# Side-chain replacements in a minibinder against a flavin-nucleotide-binding protein

The target is a flavin-nucleotide-binding protein from Coriobacteriia.

Target sequence: MAVMPKEVQDAFNQMKNVVLATSTPDGVPNVDPMGMKKVIDAETVYISDQFFNKTLANLKENQKVAITFWGDEGAYQIHGTATYINEGEQFEELKAWVDGCFAAMGAPITAKGGVLVHVDELFTCLPGPNAGAKLA

Starting binder sequence: GVEEFILEEMAAFARKYTKEVGEPDPEDFIAAIQSKKTVKEIARKAAKKVVKANGLPADDDDPEFQELVKKLAKEVRMEIFFFFHNGNN

All structures and binding effects described here are predictions and should not be taken as experimental findings.

## E79R

The binder's Glu79, in helix 4, forms a salt bridge with the target's Lys16. How does the E79R variant stack up on binding against the baseline, the best design so far, which for now is the starting one?

It is predicted to fall behind, so the baseline stays. Arg79 puts a positive charge near Lys16, and binder Asn89 loses its hydrogen bond to target Asp32. Turning an attraction into a repulsion is the likely cause.

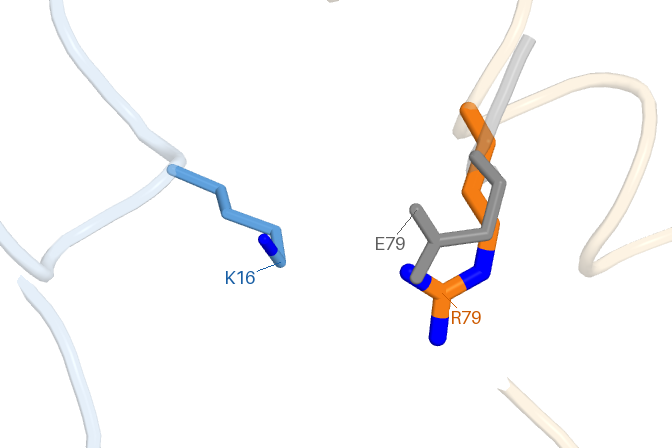
E79R beside target Lys16, with the old side chain in gray, the new one in orange and the target in blue. Here and below, any dashes link polar atoms that lie close in one sampled model; the text follows the consensus of the predictions, so the two can differ.

## F29Y, E79W and F83L

Binder Phe29, in helix 2, rests against target Ala107, Pro108 and Ile109. In helix 4, Glu79 pairs with target Lys16, and Phe83 meets target Met36, Phe102 and Met105. Do F29Y, E79W and F83L together make this binder stickier?

No, it is predicted to be less sticky, and none is kept. Tyr29 has the same partners, Trp79 lies against Lys16 without a salt bridge, and Leu83 reaches only Met105. Binder Met78 gains contact with Lys16, but binder Glu3 loses its salt bridge there and binder Phe84 leaves Met105. Lost charge pairing and thinner packing may both matter, though no single replacement can be blamed.

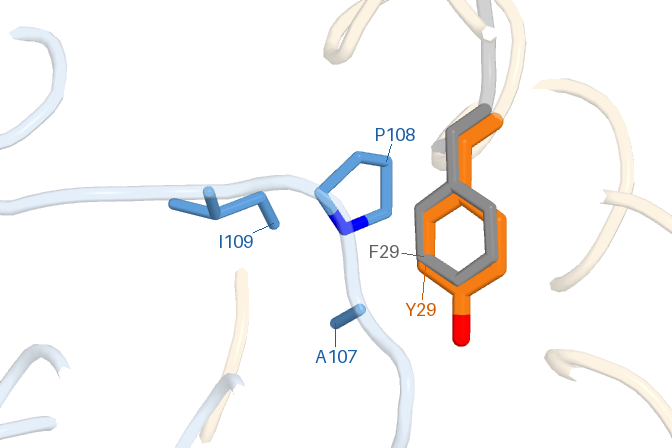
F29Y with target Ala107, Pro108 and Ile109.

## I30D

Ile30, in the binder's helix 2, touches target Phe51 and Ile109. What would you expect if I30D were applied?

Expect weaker binding, according to the prediction, so Ile30 stays. Asp30 still meets Phe51 but not Ile109. Binder Ala14 also parts from target Gly106, and binder Asn86 loses its hydrogen bonding to target Gln50. A carboxylate probably suits these oily neighbors poorly, since they cannot replace the water it gives up.

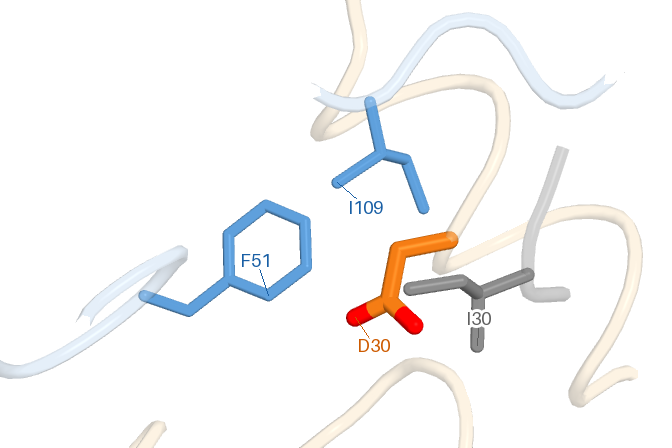
I30D with target Phe51 and Ile109.

## G87I

Gly87, in the binder's C-terminal loop, shares a backbone hydrogen bond with target Pro33. Does G87I favor binding or disfavor it?

The prediction is that it disfavors binding, and the baseline stands. Ile87 leans on target Phe51, but the Pro33 bond disappears, as do the hydrogen bonds from binder Asn86 to target Ser48 and Gln50. Glycine's small size and flexibility may be what lets this loop settle into place.

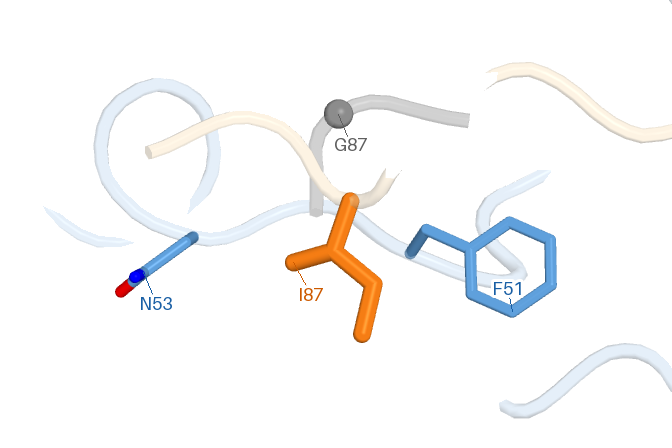
G87I with target Phe51 and Asn53, the old binder overlaid on the new pose.

## F29I

The ring of binder Phe29, in helix 2, lies along the target loop carrying Ala107, Pro108 and Ile109. Would F29I leave the design binding any differently from the baseline?

Yes, it is predicted to bind far more weakly, and Phe29 stays. The variant cannot be placed on the target reliably, so its contacts offer no explanation. Isoleucine is hydrophobic too, which suggests that the position depends on phenylalanine's particular shape.

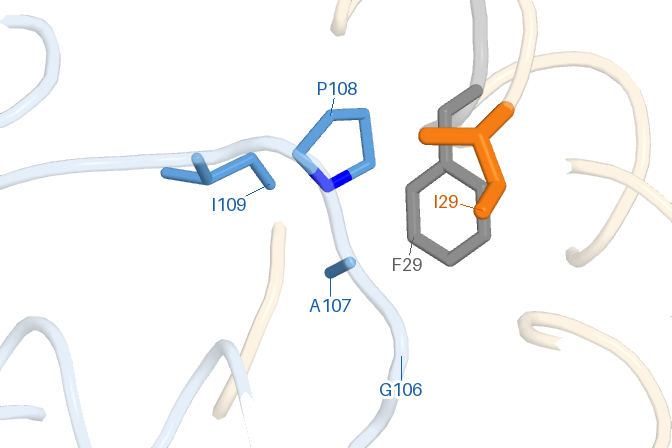
F29I with target Gly106, Ala107, Pro108 and Ile109.

## F83M

From helix 4, binder Phe83 reaches target Met36, Phe102 and Met105. How does the F83M variant stack up against the baseline?

It comes out ahead in predicted binding and becomes the new baseline. Of those partners, Met83 retains only Met105, so the contacts do not explain the gain. A flexible hydrophobic chain may simply fit more easily among the binder's present side chains.

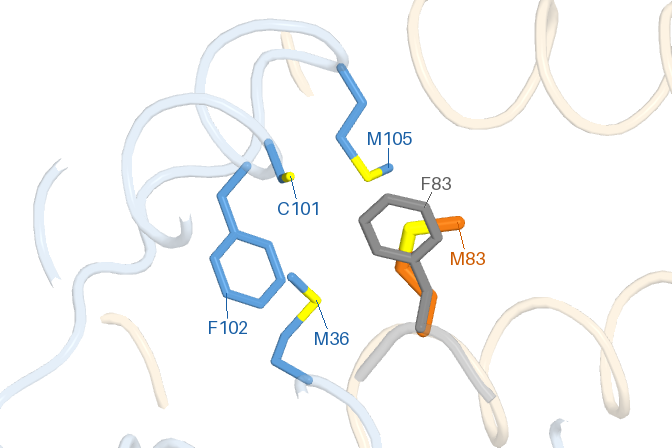
F83M with target Met36, Cys101, Phe102 and Met105.

## E27M

In this baseline, Glu27 of the binder's helix 2 rests against target Phe51. Does E27M make the binder stickier?

No, it is computed to be about equally sticky, and Glu27 is retained. Met27 touches the same ring. Both side chains have a nonpolar stretch near the backbone, which may be all this contact needs.

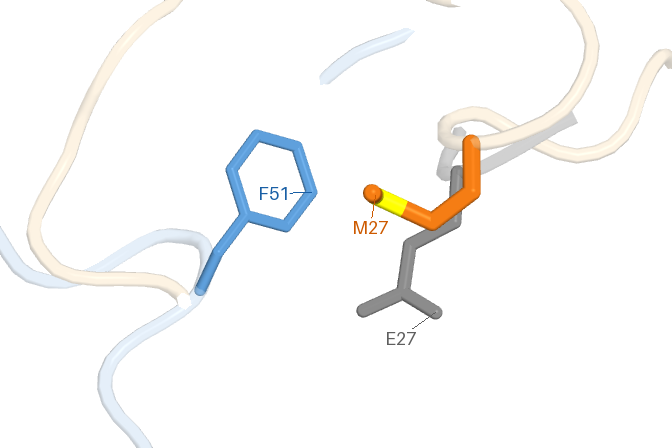
E27M beside target Phe51.

## N86F

Asn86, in the binder's C-terminal loop, hydrogen-bonds to the target backbone at Ser48, Gln50 and Phe51. It also bonds to the Gln50 side chain and nestles against target Gln50 and Phe52. What would you expect from N86F?

Expect much weaker binding, going by the prediction; the replacement is dropped. Phe86 only grazes the target from Pro33 to Met36 and at Gln50 and Phe51. Binder Gly87 also loses its backbone bonds to target Pro33 and Asn53. The asparagine amide probably anchors the loop through hydrogen bonds that a phenyl ring cannot make.

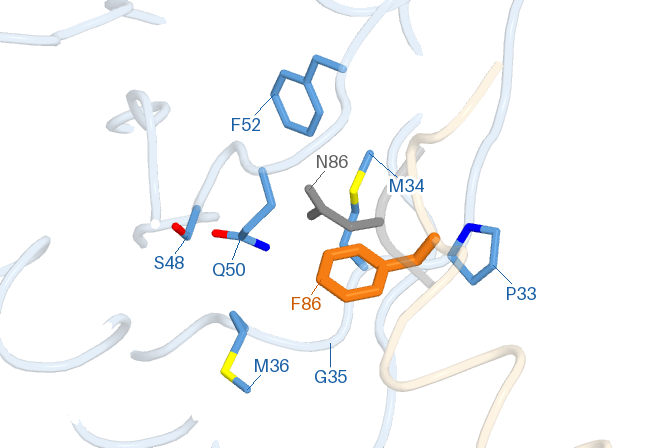
N86F with target Pro33 to Met36, Ser48, Gln50 and Phe52.

## A14Q

Ala14, in the binder's helix 1, sits against target Gly106. Does A14Q favor binding or disfavor it?

It strongly disfavors predicted binding, so Ala14 remains. No trustworthy arrangement of the complex emerges, leaving the new contacts unknown. A target glycine lets a helix approach closely, and there may be too little room for glutamine.

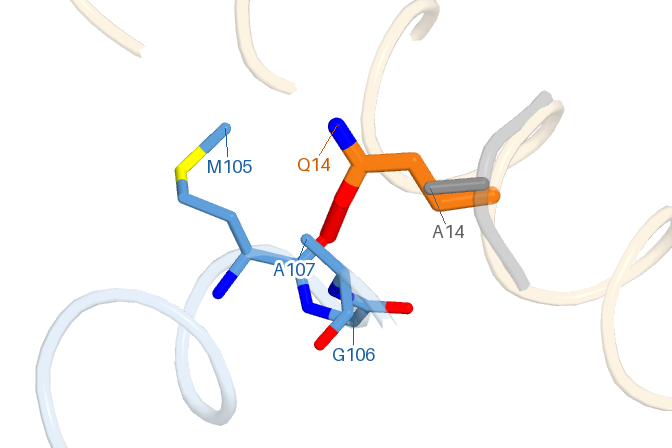
A14Q with target Met105, Gly106 and Ala107.

## H85R

Binder His85, just past helix 4, makes a backbone-to-backbone hydrogen bond with target Gly35. Would the design bind any differently with H85R?

Yes, more weakly in the prediction, and the baseline is unchanged. Arg85 hydrogen-bonds to the backbone of target Lys16 and Met34 and presses on target Pro33 and Met34, but the Gly35 bond is gone. The long side chain may win its contacts at the expense of the loop's backbone fit.

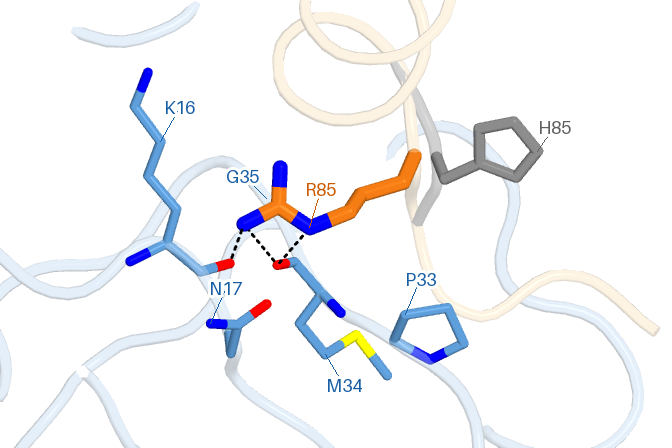
H85R with target Lys16, Asn17, Pro33, Met34 and Gly35.

## A14G, R15E and G87F

In the binder's helix 1, Ala14 touches target Gly106 and Arg15 hydrogen-bonds to the backbone of target Ala104. In its C-terminal loop, Gly87 makes backbone bonds with target Pro33 and Asn53. How does a variant with A14G, R15E and G87F compare with the baseline?

It trails in predicted binding and is set aside. Gly14 merely brushes target Met105 and Gly106, Glu15 hardly reaches Gly106, and Phe87 trades the backbone bonds for contact with target Phe51. Binder His85 and Asn89 gain contacts, while binder Pro26, Phe29 and Phe84 lose touch with target Phe51, Ile109 and Met105, respectively. Both helix 1 and the loop seem to sit less well, but the replacements' separate effects are unknown.

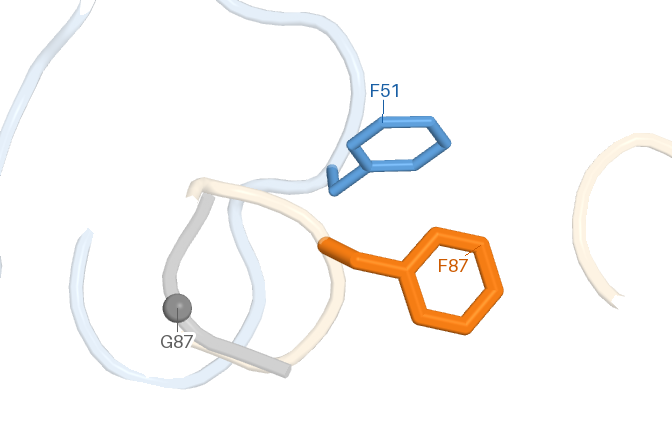
G87F beside target Phe51, the old binder overlaid on the new pose.

## F84Y, H85A and N89E

Binder Phe84, ending helix 4, contacts target Phe102, Met105, Ala107 and Ile109. In the loop after it, His85 shares a backbone bond with target Gly35, while Asn89 bonds to target Asp32 and, backbone to backbone, to target Lys54. Do F84Y, H85A and N89E make the binder stickier?

Yes, it is predicted to be stickier, and all three join Met83 in the baseline. Tyr84 keeps the old partners except Met105. Ala85 preserves the Gly35 bond and adds packing against target Pro33. Glu89 lies along target Asn53 and Lys54 and hydrogen-bonds with them and with target Thr55.

These gains may outweigh the like charges of Glu89 and Asp32 sitting close together, and the loss of binder Gly87's bond to Asn53. Because the replacements arrive together, none can take the credit alone.

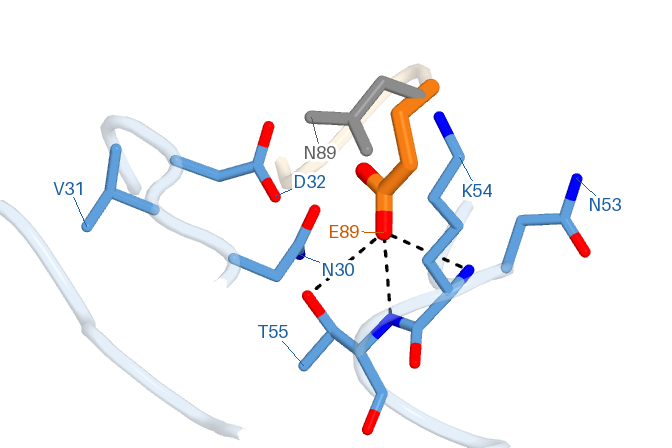
N89E with target Asn30 to Asp32 and Asn53 to Thr55.

## Y84N

Binder Tyr84 now extends from helix 4 to target Phe102, Ala107 and Ile109. What would you expect if Y84N were applied?

Expect a large drop in predicted binding, so Tyr84 stays. Asn84 leaves those partners and only skims target Phe51. Binder Thr18 and Ala85 lose their hydrogen bonds to target Gly106 and Gly35, respectively, and binder Phe29 comes off Ile109. A short polar side chain probably cannot fill a hydrophobic space that either aromatic ring occupies.

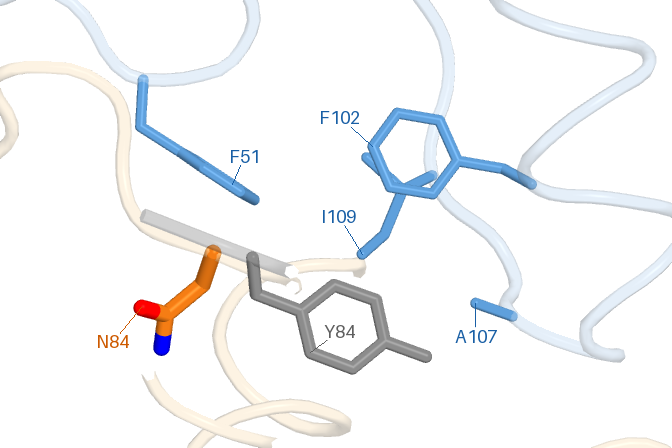
Y84N with target Phe51, Phe102, Ala107 and Ile109.

## A85G

Ala85, in the binder's C-terminal loop, touches target Pro33 and bonds through its backbone to target Gly35. Does A85G favor binding or disfavor it?

It disfavors binding, as modeled, and is not kept. Gly85 scarcely meets Pro33 and lacks the Gly35 bond. Binder Asn86 loses its packing against target Gln50 and its bonds to the target backbone at Gln50 and Phe51, while binder Glu89 moves against target Asp32. Removing the methyl group likely costs both a snug contact and some of the loop's rigidity.

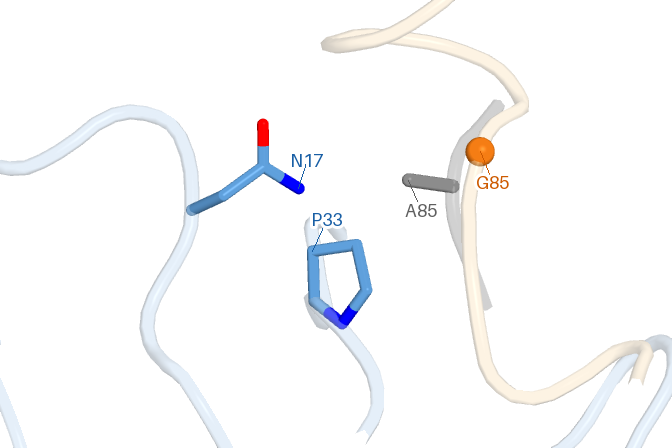
A85G with target Asn17 and Pro33.

## G87M

The binder's loop residue Gly87 still holds its backbone bond to target Pro33. Would G87M leave the design binding any differently from the baseline?

Yes, it is expected to bind more weakly, so glycine remains. Met87 reaches target Phe51 and Phe102, but the Pro33 bond is lost, along with those from binder Ala85 to target Gly35 and from binder Asn86 to target Ser48. As with isoleucine, added packing seems a poor trade for the loop's hydrogen bonds.

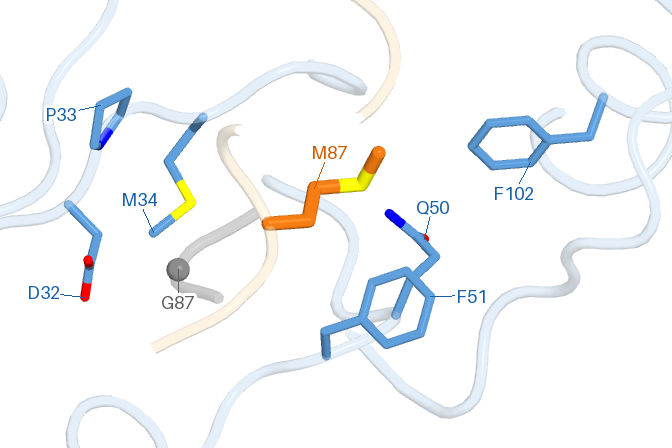
G87M with target Asp32 to Met34, Gln50, Phe51 and Phe102.

## M83F

Binder Met83, in helix 4, touches target Met105. How does M83F, which restores the starting residue, stack up against the baseline?

It moves ahead in predicted binding and is carried forward. Phe83 again spans target Met36, Phe102 and Met105. Binder Leu7 and Met10 also close onto Met105, although binder Thr18 loses its bond to target Gly106.

Fuller packing may help, but the opposite replacement is favored in the earlier trial. Binder positions 84, 85 and 89 have changed in between, so the preference at 83 appears to depend on its surroundings.

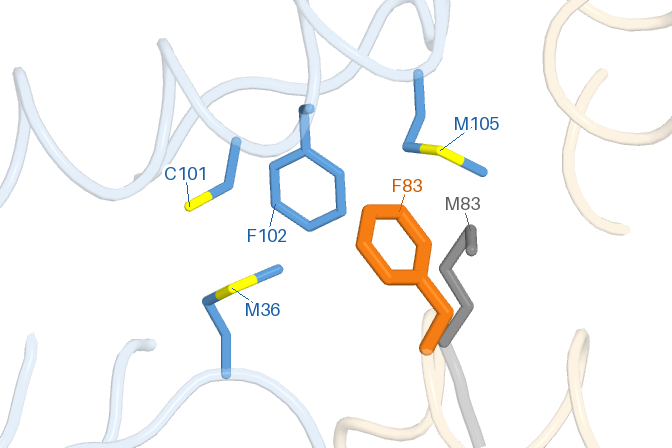
M83F with target Met36, Cys101, Phe102 and Met105.

## F29Y

Phe29, in the binder's helix 2, continues to cover target Ala107, Pro108 and Ile109. Does F29Y on its own make the binder stickier?

No, it is predicted to be far less sticky, and Phe29 is retained. Tyr29 touches the same residues, so its own contacts do not explain the drop. Elsewhere, binder Leu7 leaves target Met105, binder Asn86 loses its hold on target Phe51 and Phe52, and binder Glu89 meets target Asp32. The added hydroxyl may be hard to accommodate without shifting the binder.

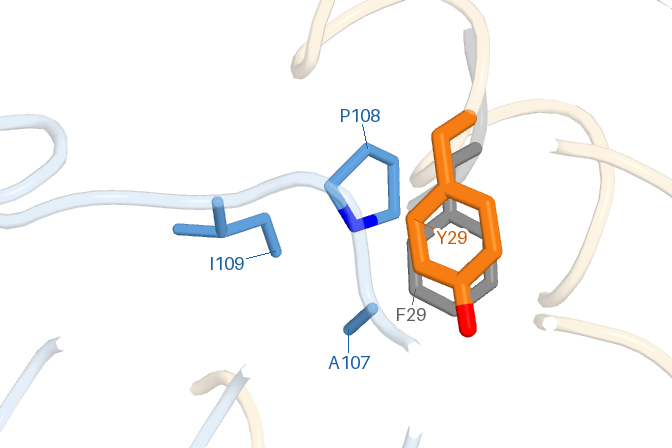
F29Y against target Ala107, Pro108 and Ile109.

## N86F on the current baseline

Now following Ala85 in the binder's loop, Asn86 bonds to the target backbone at Ser48, Gln50 and Phe51 and rests against target Gln50 and Phe52. What would you expect from N86F in this setting?

Expect far weaker predicted binding; the baseline stands. Phe86 finds no lasting contact, and binder Ala85 lets go of target Pro33 and Gly35. A new bond from the backbone of binder Phe82 to target Asn17 does not compensate. In both settings, the site appears to need a compact side chain that can hydrogen-bond.

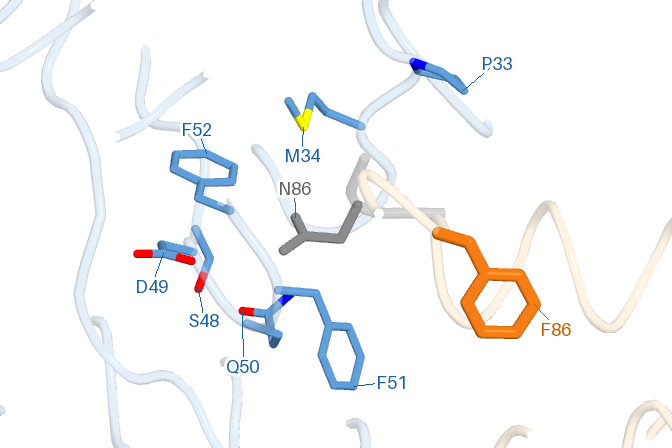
N86F with target Pro33, Met34 and Ser48 to Phe52.

## The final design: F84Y, H85A and N89E

The best design overall is the baseline left by M83F. It differs from the start by F84Y, H85A and N89E, with position 83 back at phenylalanine. It is predicted to bind far better than the starting design, and its interface is modeled with confidence.

Final binder sequence: GVEEFILEEMAAFARKYTKEVGEPDPEDFIAAIQSKKTVKEIARKAAKKVVKANGLPADDDDPEFQELVKKLAKEVRMEIFFFYANGNE

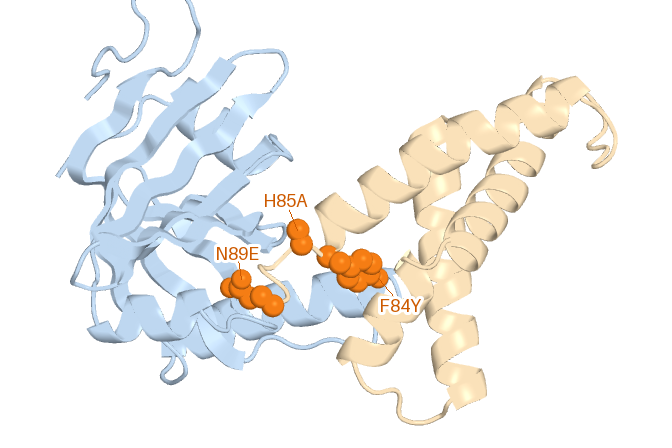
The whole final complex, with the target in pale blue, the binder in pale orange and the side chains that differ from the start as orange spheres.

## What does this target want from a binder?

The predictions favor hydrophobic cover for target Phe102, Met105 and Ala107 to Ile109. On the binder, that means phenylalanine at 29, where isoleucine and tyrosine both cost heavily, and an aromatic ring at 84 rather than asparagine. Position 83 takes phenylalanine or methionine depending on its surroundings, with phenylalanine preferred in the final design. Binder position 30 favors isoleucine over aspartate, and 14 favors a small alanine facing target Gly106.

They also favor a C-terminal binder loop that hydrogen-bonds to the target's backbone through Ala85, Asn86 and Gly87. Glu89 extends this bonding, though its benefit is seen only in combination. Arginine or glycine at 85, phenylalanine at 86 and bulky side chains at 87 are best avoided, since even those that add contacts break existing hydrogen bonds.

Near target Lys16, the predictions favor a negative charge at binder position 79 over a positive one. Binder position 27 is more forgiving, accepting glutamate and methionine about equally.